# A minibinder across the strands and loops of a DUF6916 domain

The surface covered by this binder lay on a DUF6916 domain-containing protein from Pseudomonadota. It spanned several β-strands, the loops beside them and the end of the chain, mixing nonpolar side chains with polar and charged ones. All structures and binding outcomes here were computed predictions, and none was measured in an experiment.

Target sequence: MHPSLELFTPLLGTDFTVETQAGPVVLRLEGCTEAPRRGLPEQFRAPLSLIFSGPRQPILAQDNFAVEHPVLAHQVWCIAPVMPPLPGTQGSVATPPDRQRYQVLFA

Starting minibinder, 91 residues: SNKKYYLVVQINDKVVIVEMDEDGDVKAPDGVTADAEFLSDDTISLDLTLDGIEYDMIVTKQDNGNFLVTEMDASDGTDYPPPVDMLVLDN

This is the structural model for those sequences.
């Protein structure tokens, strides 16, 4: 699978099932953005950031997780919990305040 | 020819790219102070300052080839290790 804005943009708002030792945890894709390439040689992609929201509990500690989605089938991603963006941060993806925020980085 | 390494780290909403060469020279983007060093073939010390917050991190290559921040001290007390990846340019 080649991650891209084109692949993930249609999947905004859909559910991704993360397999954990305590059972499945459902995350919702809240955003996908490309970061500036600044300093990367041309053969490397612009980094792609996915932002998810999930239940407040359990909180997933950063790790590699198996992820299922009807469109993508089986994937293994590094998923990391993150703080909400600071107030005044332009262009940031919003997540509901009652949900836990996560990010996935493809470089 | 020398390899170059690009550590790609997402801290909050900012993606920071730190370039490191085999001689230990580091380039960081404007507004970021960074240092990086291989501690072993699979372990990198990455220290950076962004928006007045210092992050001292250990980046460890996992068996599947992915990278994780496995240890971190942040000067604001945050306990959320960021996602990270490393790209290698081998000329």
């Amino acid at each position: 699978m080649h991650p891209s804005l084109e692949l993930f943009t249609p999947l905004l708002g859909t559910d991704f099932t993360v397999e954990t030792q305590a059972g499945p945890v459902v995350l919702r894709l809240e955003g996908c953005t490309e970061a500036p390439r600044r300093g990367l040689p041309e053969q490397f992609r612009a980094p792609l950031s996915l932002i998810f929201s999930g239940p407040r509990q359990p909180i997933l500690a950063q790790d590699n997780f198996a992820v299922e989605h009807p469109v993508l089938a089986h994937q293994v991603w590094c998923i990391a919990p993150v703080m909400p963006p600071l107030p005044g941060t332009q262009g940031s993806v919003a997540t509901p305040p009652d949900r836990q925020r996560y990010q996935v980085l493809f470089a | 020819s020398n390899k170059k390494y690009y550590l790609v780290v997402q801290i909050n909403d900012k993606v920071v790219i730190v370039e490191m060469d085999e001689d230990g020279d580091v380039k960081a983007p404007d507004g970021v102070t960074a240092d990086a060093e291989f501690l072993s073939d699979d372990t990198i010390s990455l220290d950076l300052t962004l928006d007045g917050i210092e992050y001292d991190m250990i980046v460890t290559k996992q068996d599947n080839g992915n990278f994780l921040v496995t240890e971190m001290d942040a000067s604001d007390g945050t306990d959320y290790p960021p996602p990270v990846d490393m790209l290698v340019l081998d000329n």

Each candidate carried one or more substitutions in the binder and was compared with the working design, the best found up to that point.

## Around the target's Leu40

The first candidate, Leu87Arg, replaced a leucine in binder strand 8 that packed against the target's Leu40, Phe44 and Ala107. Introducing it was predicted to lower binding. The arginine still touched Phe44 and Ala107 and hydrogen-bonded to the Ala107 backbone, but lost Leu40. A charged tip probably suited this nonpolar patch poorly.

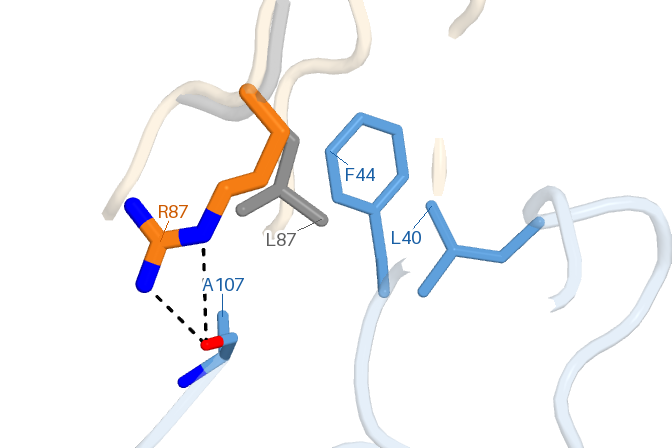
Leu87Arg, with the old side chain in gray, the new one in orange, and target Leu40, Phe44 and Ala107 in blue. Each close-up shows one of several predicted models, with close polar atoms joined by dashes; the text goes by what most predictions agree on, which may be fewer bonds.

Ile17Gln changed a strand 2 residue that rested on the target's Leu40. The substitution severely impaired predicted binding, and the binder could no longer be placed reliably. Glutamine's polar amide was presumably a poor cover for an exposed leucine.

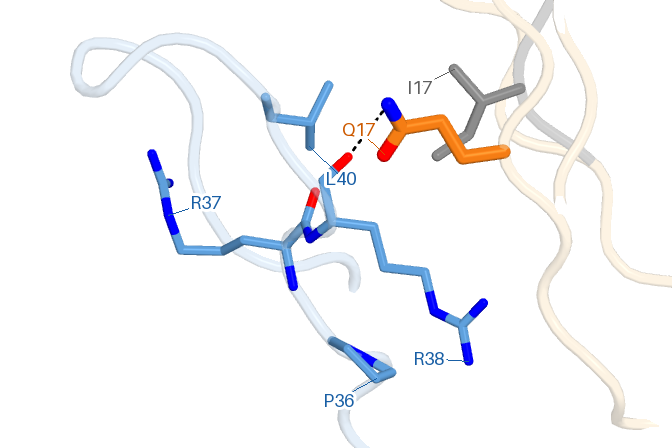
Ile17Gln near target Pro36, Arg37, Arg38 and Leu40.

Ile17Leu altered the same contact and came with Glu19Arg, at a position with no consistent target partner. The modelled grip loosened. Leu17 still met target Leu40 and Arg19 found no lasting partner, while binder Leu87 lost touch with Leu40. Either the altered shape or the charge reversal could have been responsible.

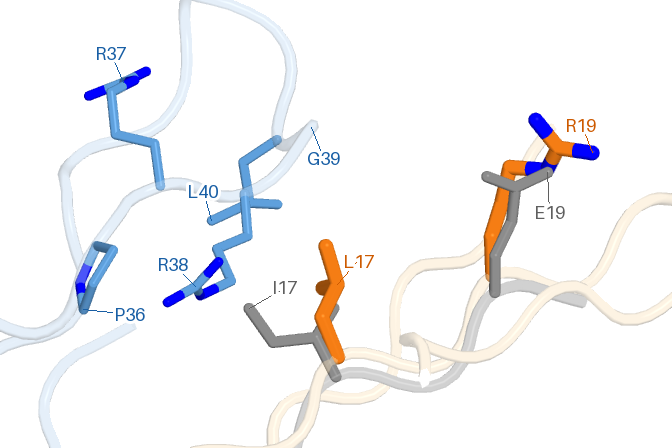
Ile17Leu and Glu19Arg beside the target loop from Pro36 to Leu40.

Leu87Ala shortened the side chain lying on target Leu40, Phe44 and Ala107. Introducing it lowered predicted binding sharply and left no dependable model of the complex. A methyl group was probably too small to fill the space, suggesting that bulk mattered here as well as nonpolar character.

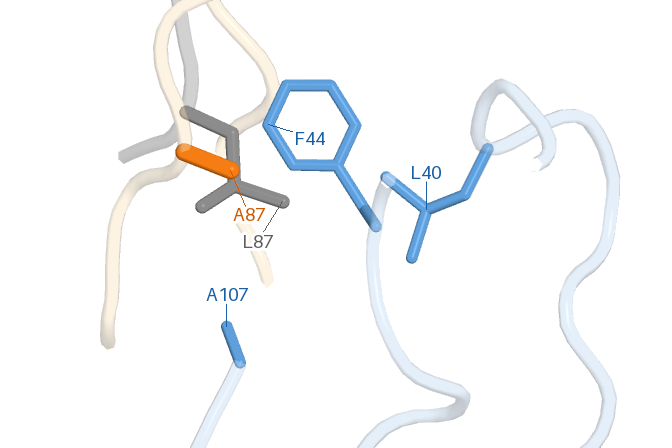
Leu87Ala with target Leu40, Phe44 and Ala107.

The next candidate combined Leu87Ala with Asn66Ser, in strand 7, where the asparagine hydrogen-bonded to target Asn64. The pair greatly impaired computed binding, again with no reliable placement. Since Leu87Ala alone had done as much, the serine's own effect remained unknown.

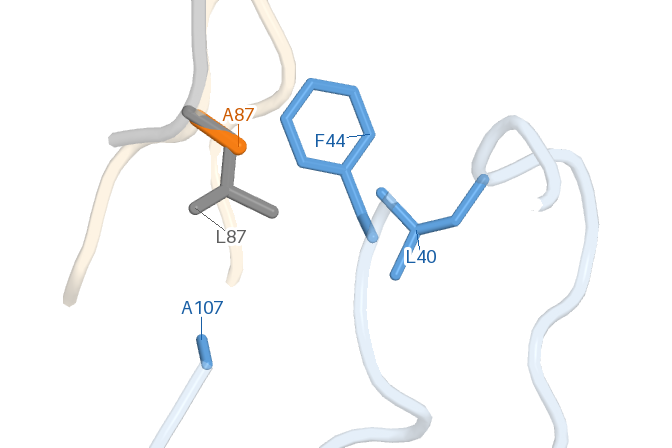
Leu87Ala, from the double substitution, with target Leu40, Phe44 and Ala107.

Pro29Glu changed a binder loop residue that had no steady contact with the target. The predicted grip tightened. Glu29 lay against target Arg38 and formed a salt bridge with it, so the gain probably came from giving that positive charge a partner. Pro29Glu entered the working design.

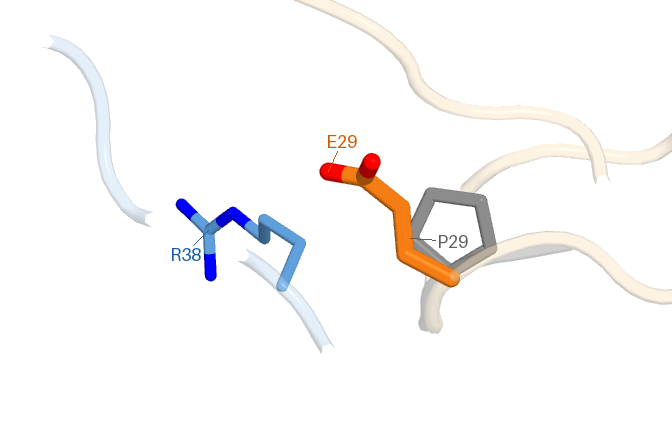
Pro29Glu with target Arg38.

## The target's strands and their bordering loops

Leu68Ala and Tyr80His came together. The leucine, in strand 7, had packed on target Gln62, Asp63 and Cys78, and the loop tyrosine on target Pro81, Val82 and Met83. Introducing the pair was predicted to lower binding. His80 kept the tyrosine's partners, but Ala68 only grazed Gln62. Binder Val69, Pro81 and Pro82 lost their backbone hydrogen bonds to Gln62, although binder Asp13 gained one to the backbone of target Val93. Leu68 may have braced the region around Gln62, but neither substitution was tested alone.

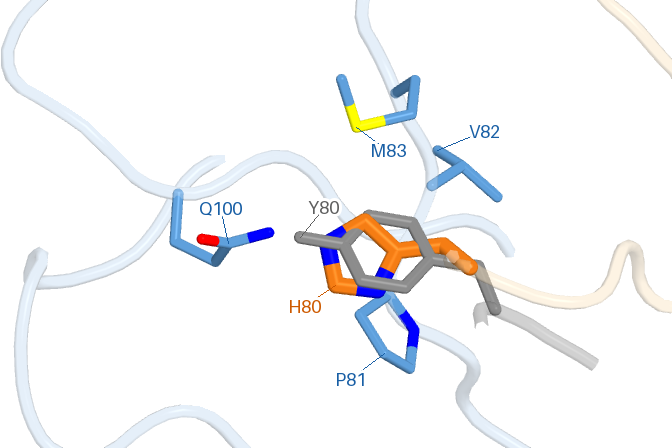
Tyr80His with target Pro81, Val82, Met83 and Gln100.

Val8Asn and Leu87Gln placed amides where a strand 1 valine had touched target Pro47 and Ala107, and the leucine had touched Leu40, Phe44 and Ala107. Together they badly impaired predicted binding. Asn8 lost Pro47 and Gln87 lost Leu40, though the other partners remained. Shielding polar groups from water against a nonpolar surface was a likely cost, which could not be divided between the two.

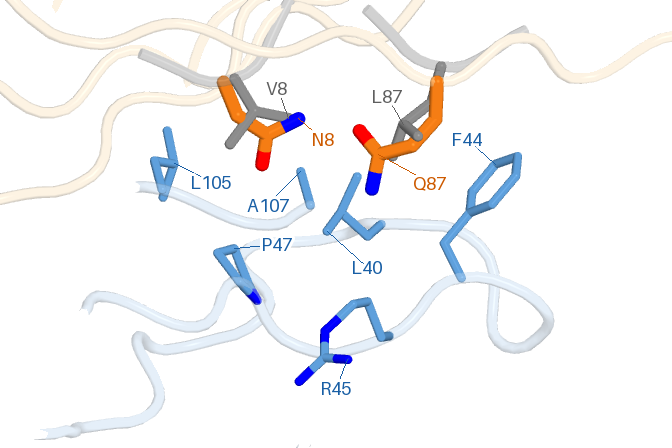
Val8Asn and Leu87Gln among target Leu40, Phe44, Arg45, Pro47, Leu105 and Ala107.

Asn64Leu changed a binder loop residue that only brushed the target's own Asn64 and Val76. The computed grip loosened. The leucine made only faint contact with target Asn64. Binder Leu68 lost target Asp63 and Cys78, and binder Val69 lost its backbone bond to target Gln62, while the bond from binder Asp13 to target Val93 appeared again. The leucine may have shifted neighboring strand 7.

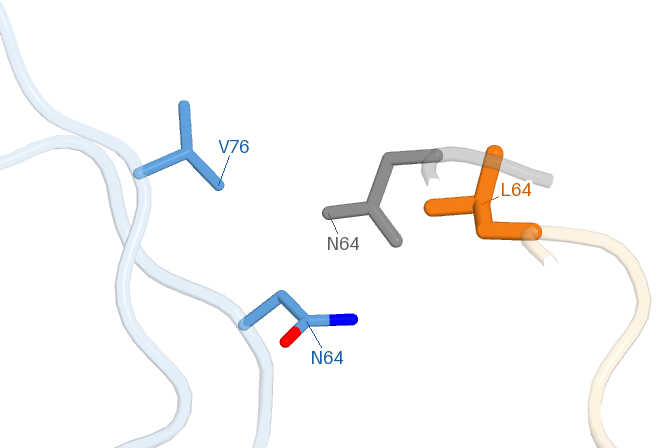
Binder Asn64Leu with target Asn64 and Val76.

Pro81His replaced a binder loop proline whose backbone hydrogen-bonded to target Gln62. Introducing it lowered predicted binding. The histidine packed on Gln62 and hydrogen-bonded to it, but binder Pro82 lost its backbone bond to that residue. The new contacts apparently did not make up for the disturbed backbone bonding.

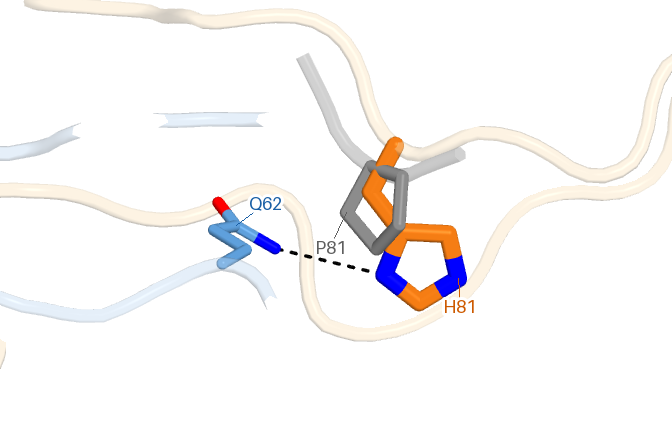
Binder Pro81His with target Gln62.

Pro83Val changed a strand 8 residue resting on target Gln103 and Leu105. It improved predicted binding. The valine kept both partners, while binder Val8 gained target Leu105 and binder Asn12 gained target Val82. Valine suits a β-strand better than proline does, and may have let the binder settle more closely. Pro83Val joined Pro29Glu in the working design.

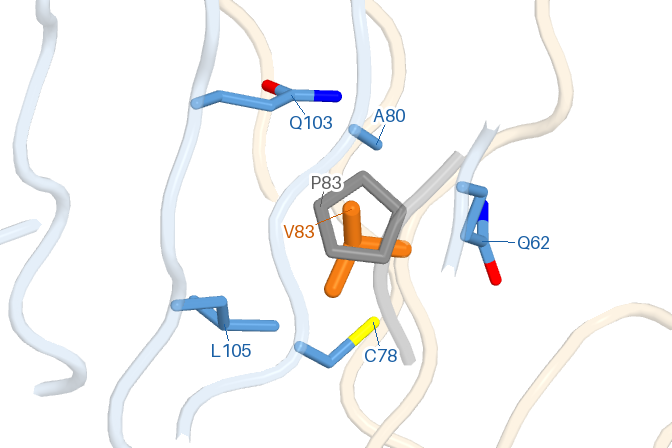
Pro83Val with target Gln62, Cys78, Ala80, Gln103 and Leu105.

Asn64His returned to the binder position that skimmed target Asn64 and Val76. The modelled grip loosened greatly. The histidine packed on Val76, and the contacts offered no clear explanation for so large a loss.

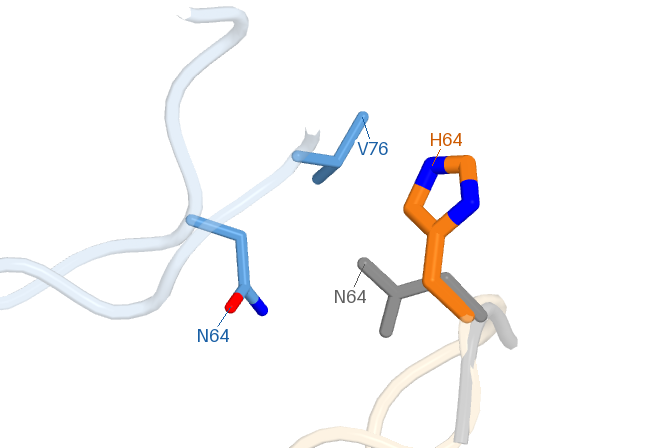
Binder Asn64His with target Asn64 and Val76.

Tyr6Asp and Tyr80Val replaced two aromatic residues. Tyr6, in strand 1, had covered target Leu40, Pro41 and Phe44, and Tyr80 had covered target Pro81, Val82 and Met83. Introducing both was predicted to lower binding drastically, and no convincing bound arrangement emerged. Both removed broad packing surfaces, and the aspartate added charge at a nonpolar site, so either might have been enough.

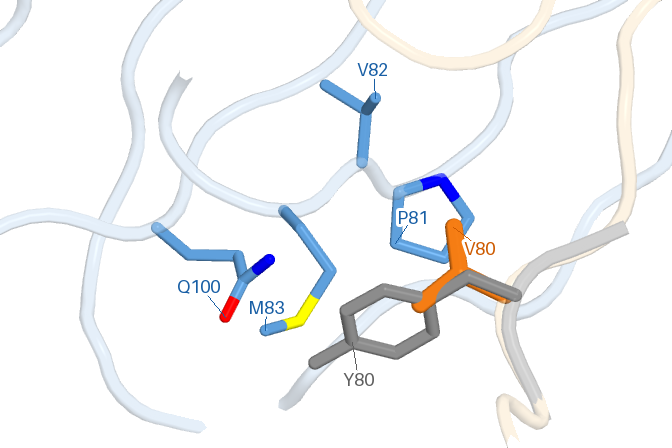
Tyr80Val, with the variant overlaid on the earlier design's pose, near target Pro81, Val82, Met83 and Gln100.

Gln62Ile changed a binder strand 6 residue that barely reached target Asn64, and Asp85Phe a strand 8 residue packed on target Ala107. The combination strongly impaired computed binding. Ile62 only grazed target Asn64 and Cys78, and Phe85 gained no partner beyond Ala107. Binder Pro81 now packed on target Gln62, but binder Gln10, Asn12 and Asn66 lost their respective contacts with target Leu105, Val82 and Asn64. The scattered losses suggested a shifted binder, without showing which substitution moved it.

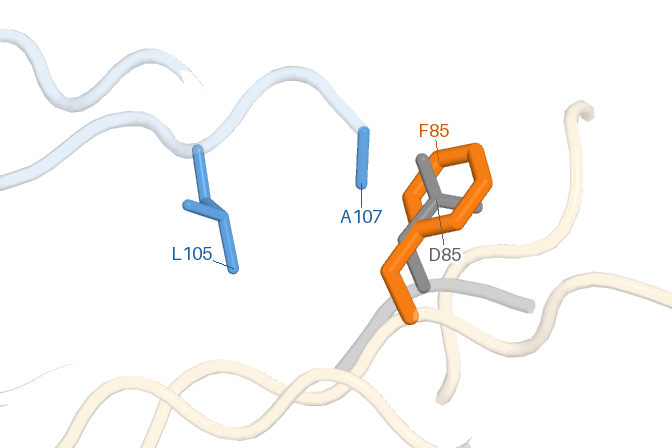
Asp85Phe with target Leu105 and Ala107.

Asn64Phe put a large ring at the binder position lightly touching target Asn64 and Val76. The predicted grip loosened. Phenylalanine packed on Val76, as histidine had. All three replacements were bulkier than asparagine and all fared worse, perhaps because this loop had little room or relied on asparagine for its shape.

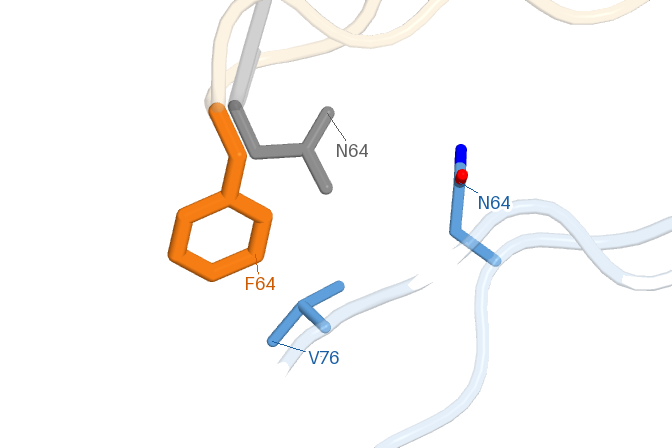
Binder Asn64Phe with target Asn64 and Val76.

## The target's Phe44 loop and chain end

Tyr6Phe removed the hydroxyl from the ring covering target Leu40, Pro41 and Phe44. Introducing it left predicted binding essentially intact, and the working design kept its tyrosine. Phenylalanine retained the same partners, which suggested that the ring did the work and the hydroxyl was dispensable.

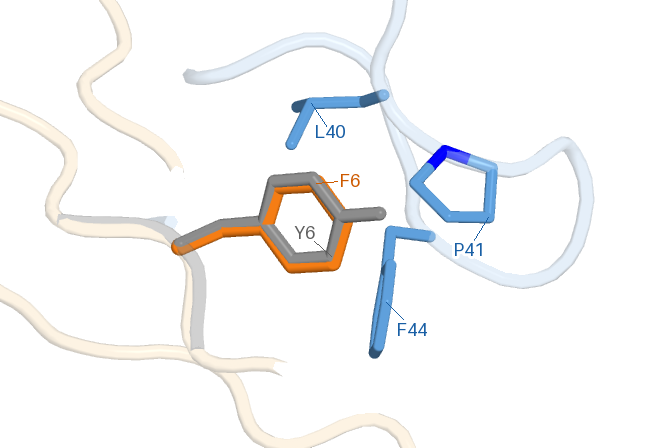
Tyr6Phe with target Leu40, Pro41 and Phe44.

Glu29Asp shortened the side chain paired with target Arg38, while Leu89Pro replaced a strand 8 leucine lying on target Pro41, Gln43 and Phe44. The pair impaired predicted binding. Asp29 preserved the salt bridge, but Pro89 packed only on Phe44. Binder Tyr6 lost Phe44, although the backbone of binder Asp90 gained a hydrogen bond to Gln43. The reduced packing made proline the likelier cause, though it was not tested alone.

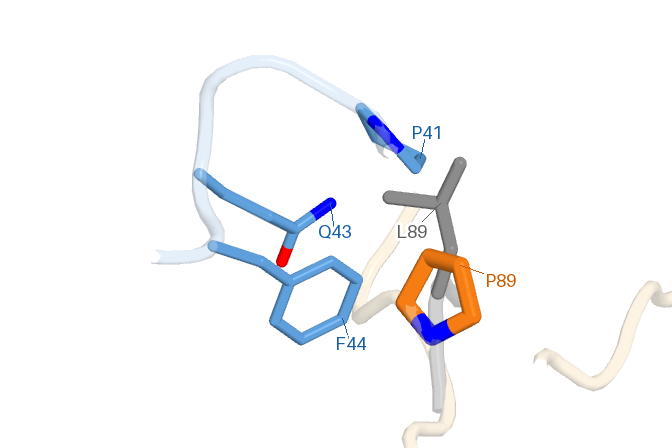
Leu89Pro with target Pro41, Gln43 and Phe44.

Leu89Met changed that same leucine on target Pro41, Gln43 and Phe44. The computed grip neither tightened nor loosened appreciably, and the working design was unchanged. Methionine kept all the leucine's partners, probably because it offered similar nonpolar bulk.

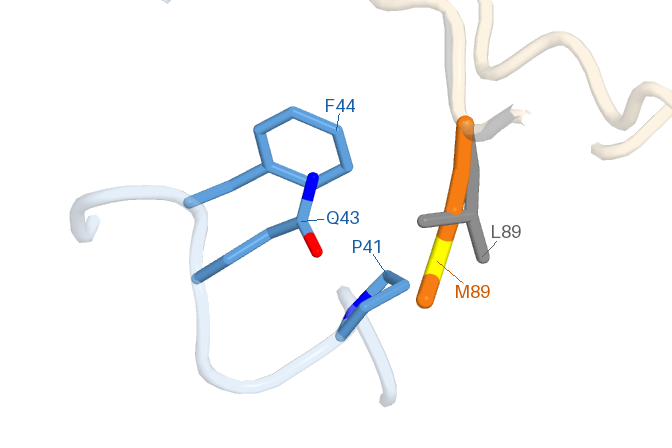
Leu89Met with target Pro41, Gln43 and Phe44.

Pro81Lys replaced the binder proline bonded through its backbone to target Gln62, and Asp85Ile replaced the aspartate on target Ala107. Introducing them was predicted to raise binding. Lys81 kept the backbone bond, and Ile85 packed along target Leu105, Phe106 and Ala107, although binder Val8 lost Leu105 and binder Leu87 lost Leu40. A branched, strand-favoring hydrocarbon plausibly suited this stretch better than a charge, but the gain belonged to the pair. Both entered the working design.

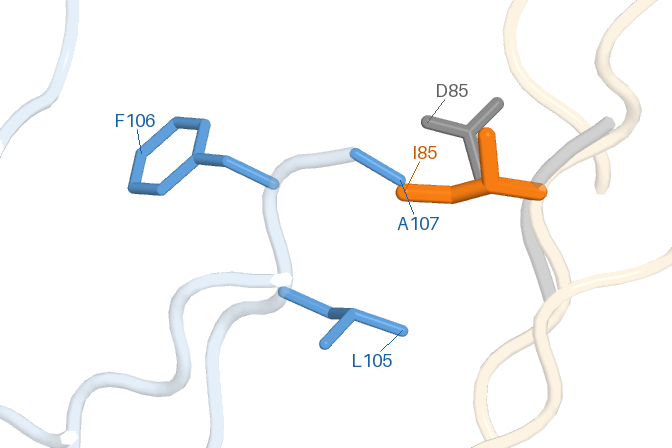
Asp85Ile with target Leu105, Phe106 and Ala107.

## What the target's surface asked of a binder

The best design carried Pro29Glu, Pro81Lys, Pro83Val and Asp85Ile. Its predicted binding was far better than that of the starting design, and its interface was modelled with confidence.

Final sequence: SNKKYYLVVQINDKVVIVEMDEDGDVKAEDGVTADAEFLSDDTISLDLTLDGIEYDMIVTKQDNGNFLVTEMDASDGTDYKPVVIMLVLDN

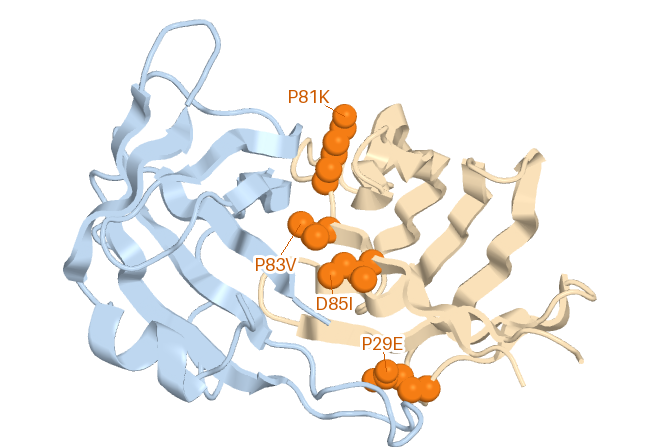
The whole final complex, with the target in pale blue, the binder in pale orange and the side chains that differ from the start as orange spheres.

The predictions favored a nonpolar cover over the target's Leu40, Pro41 and Phe44. On the binder, that meant an aromatic ring at position 6, isoleucine at 17, leucine at 87, and leucine or methionine at 89. Along the target's last residues, from Gln103 to Ala107, they favored branched nonpolar side chains, with valine at binder positions 8 and 83 and, on the evidence of a paired change, isoleucine at 85.

The favored polar contacts were a glutamate at binder position 29 facing target Arg38, and backbone hydrogen bonds from binder positions 69, 81 and 82 to target Gln62. The best design also retained Leu68 beside that glutamine and Tyr80 over target Pro81, Val82 and Met83, though neither was varied alone.

The predictions argued against polar side chains at binder positions 17 and 87, a small one at 87, histidine at 81 and extra bulk at 64. Less certainly, they disfavored aspartate at 6 and proline at 89. A new hydrogen bond was no guarantee of better predicted binding when it came at the expense of existing packing or backbone bonds.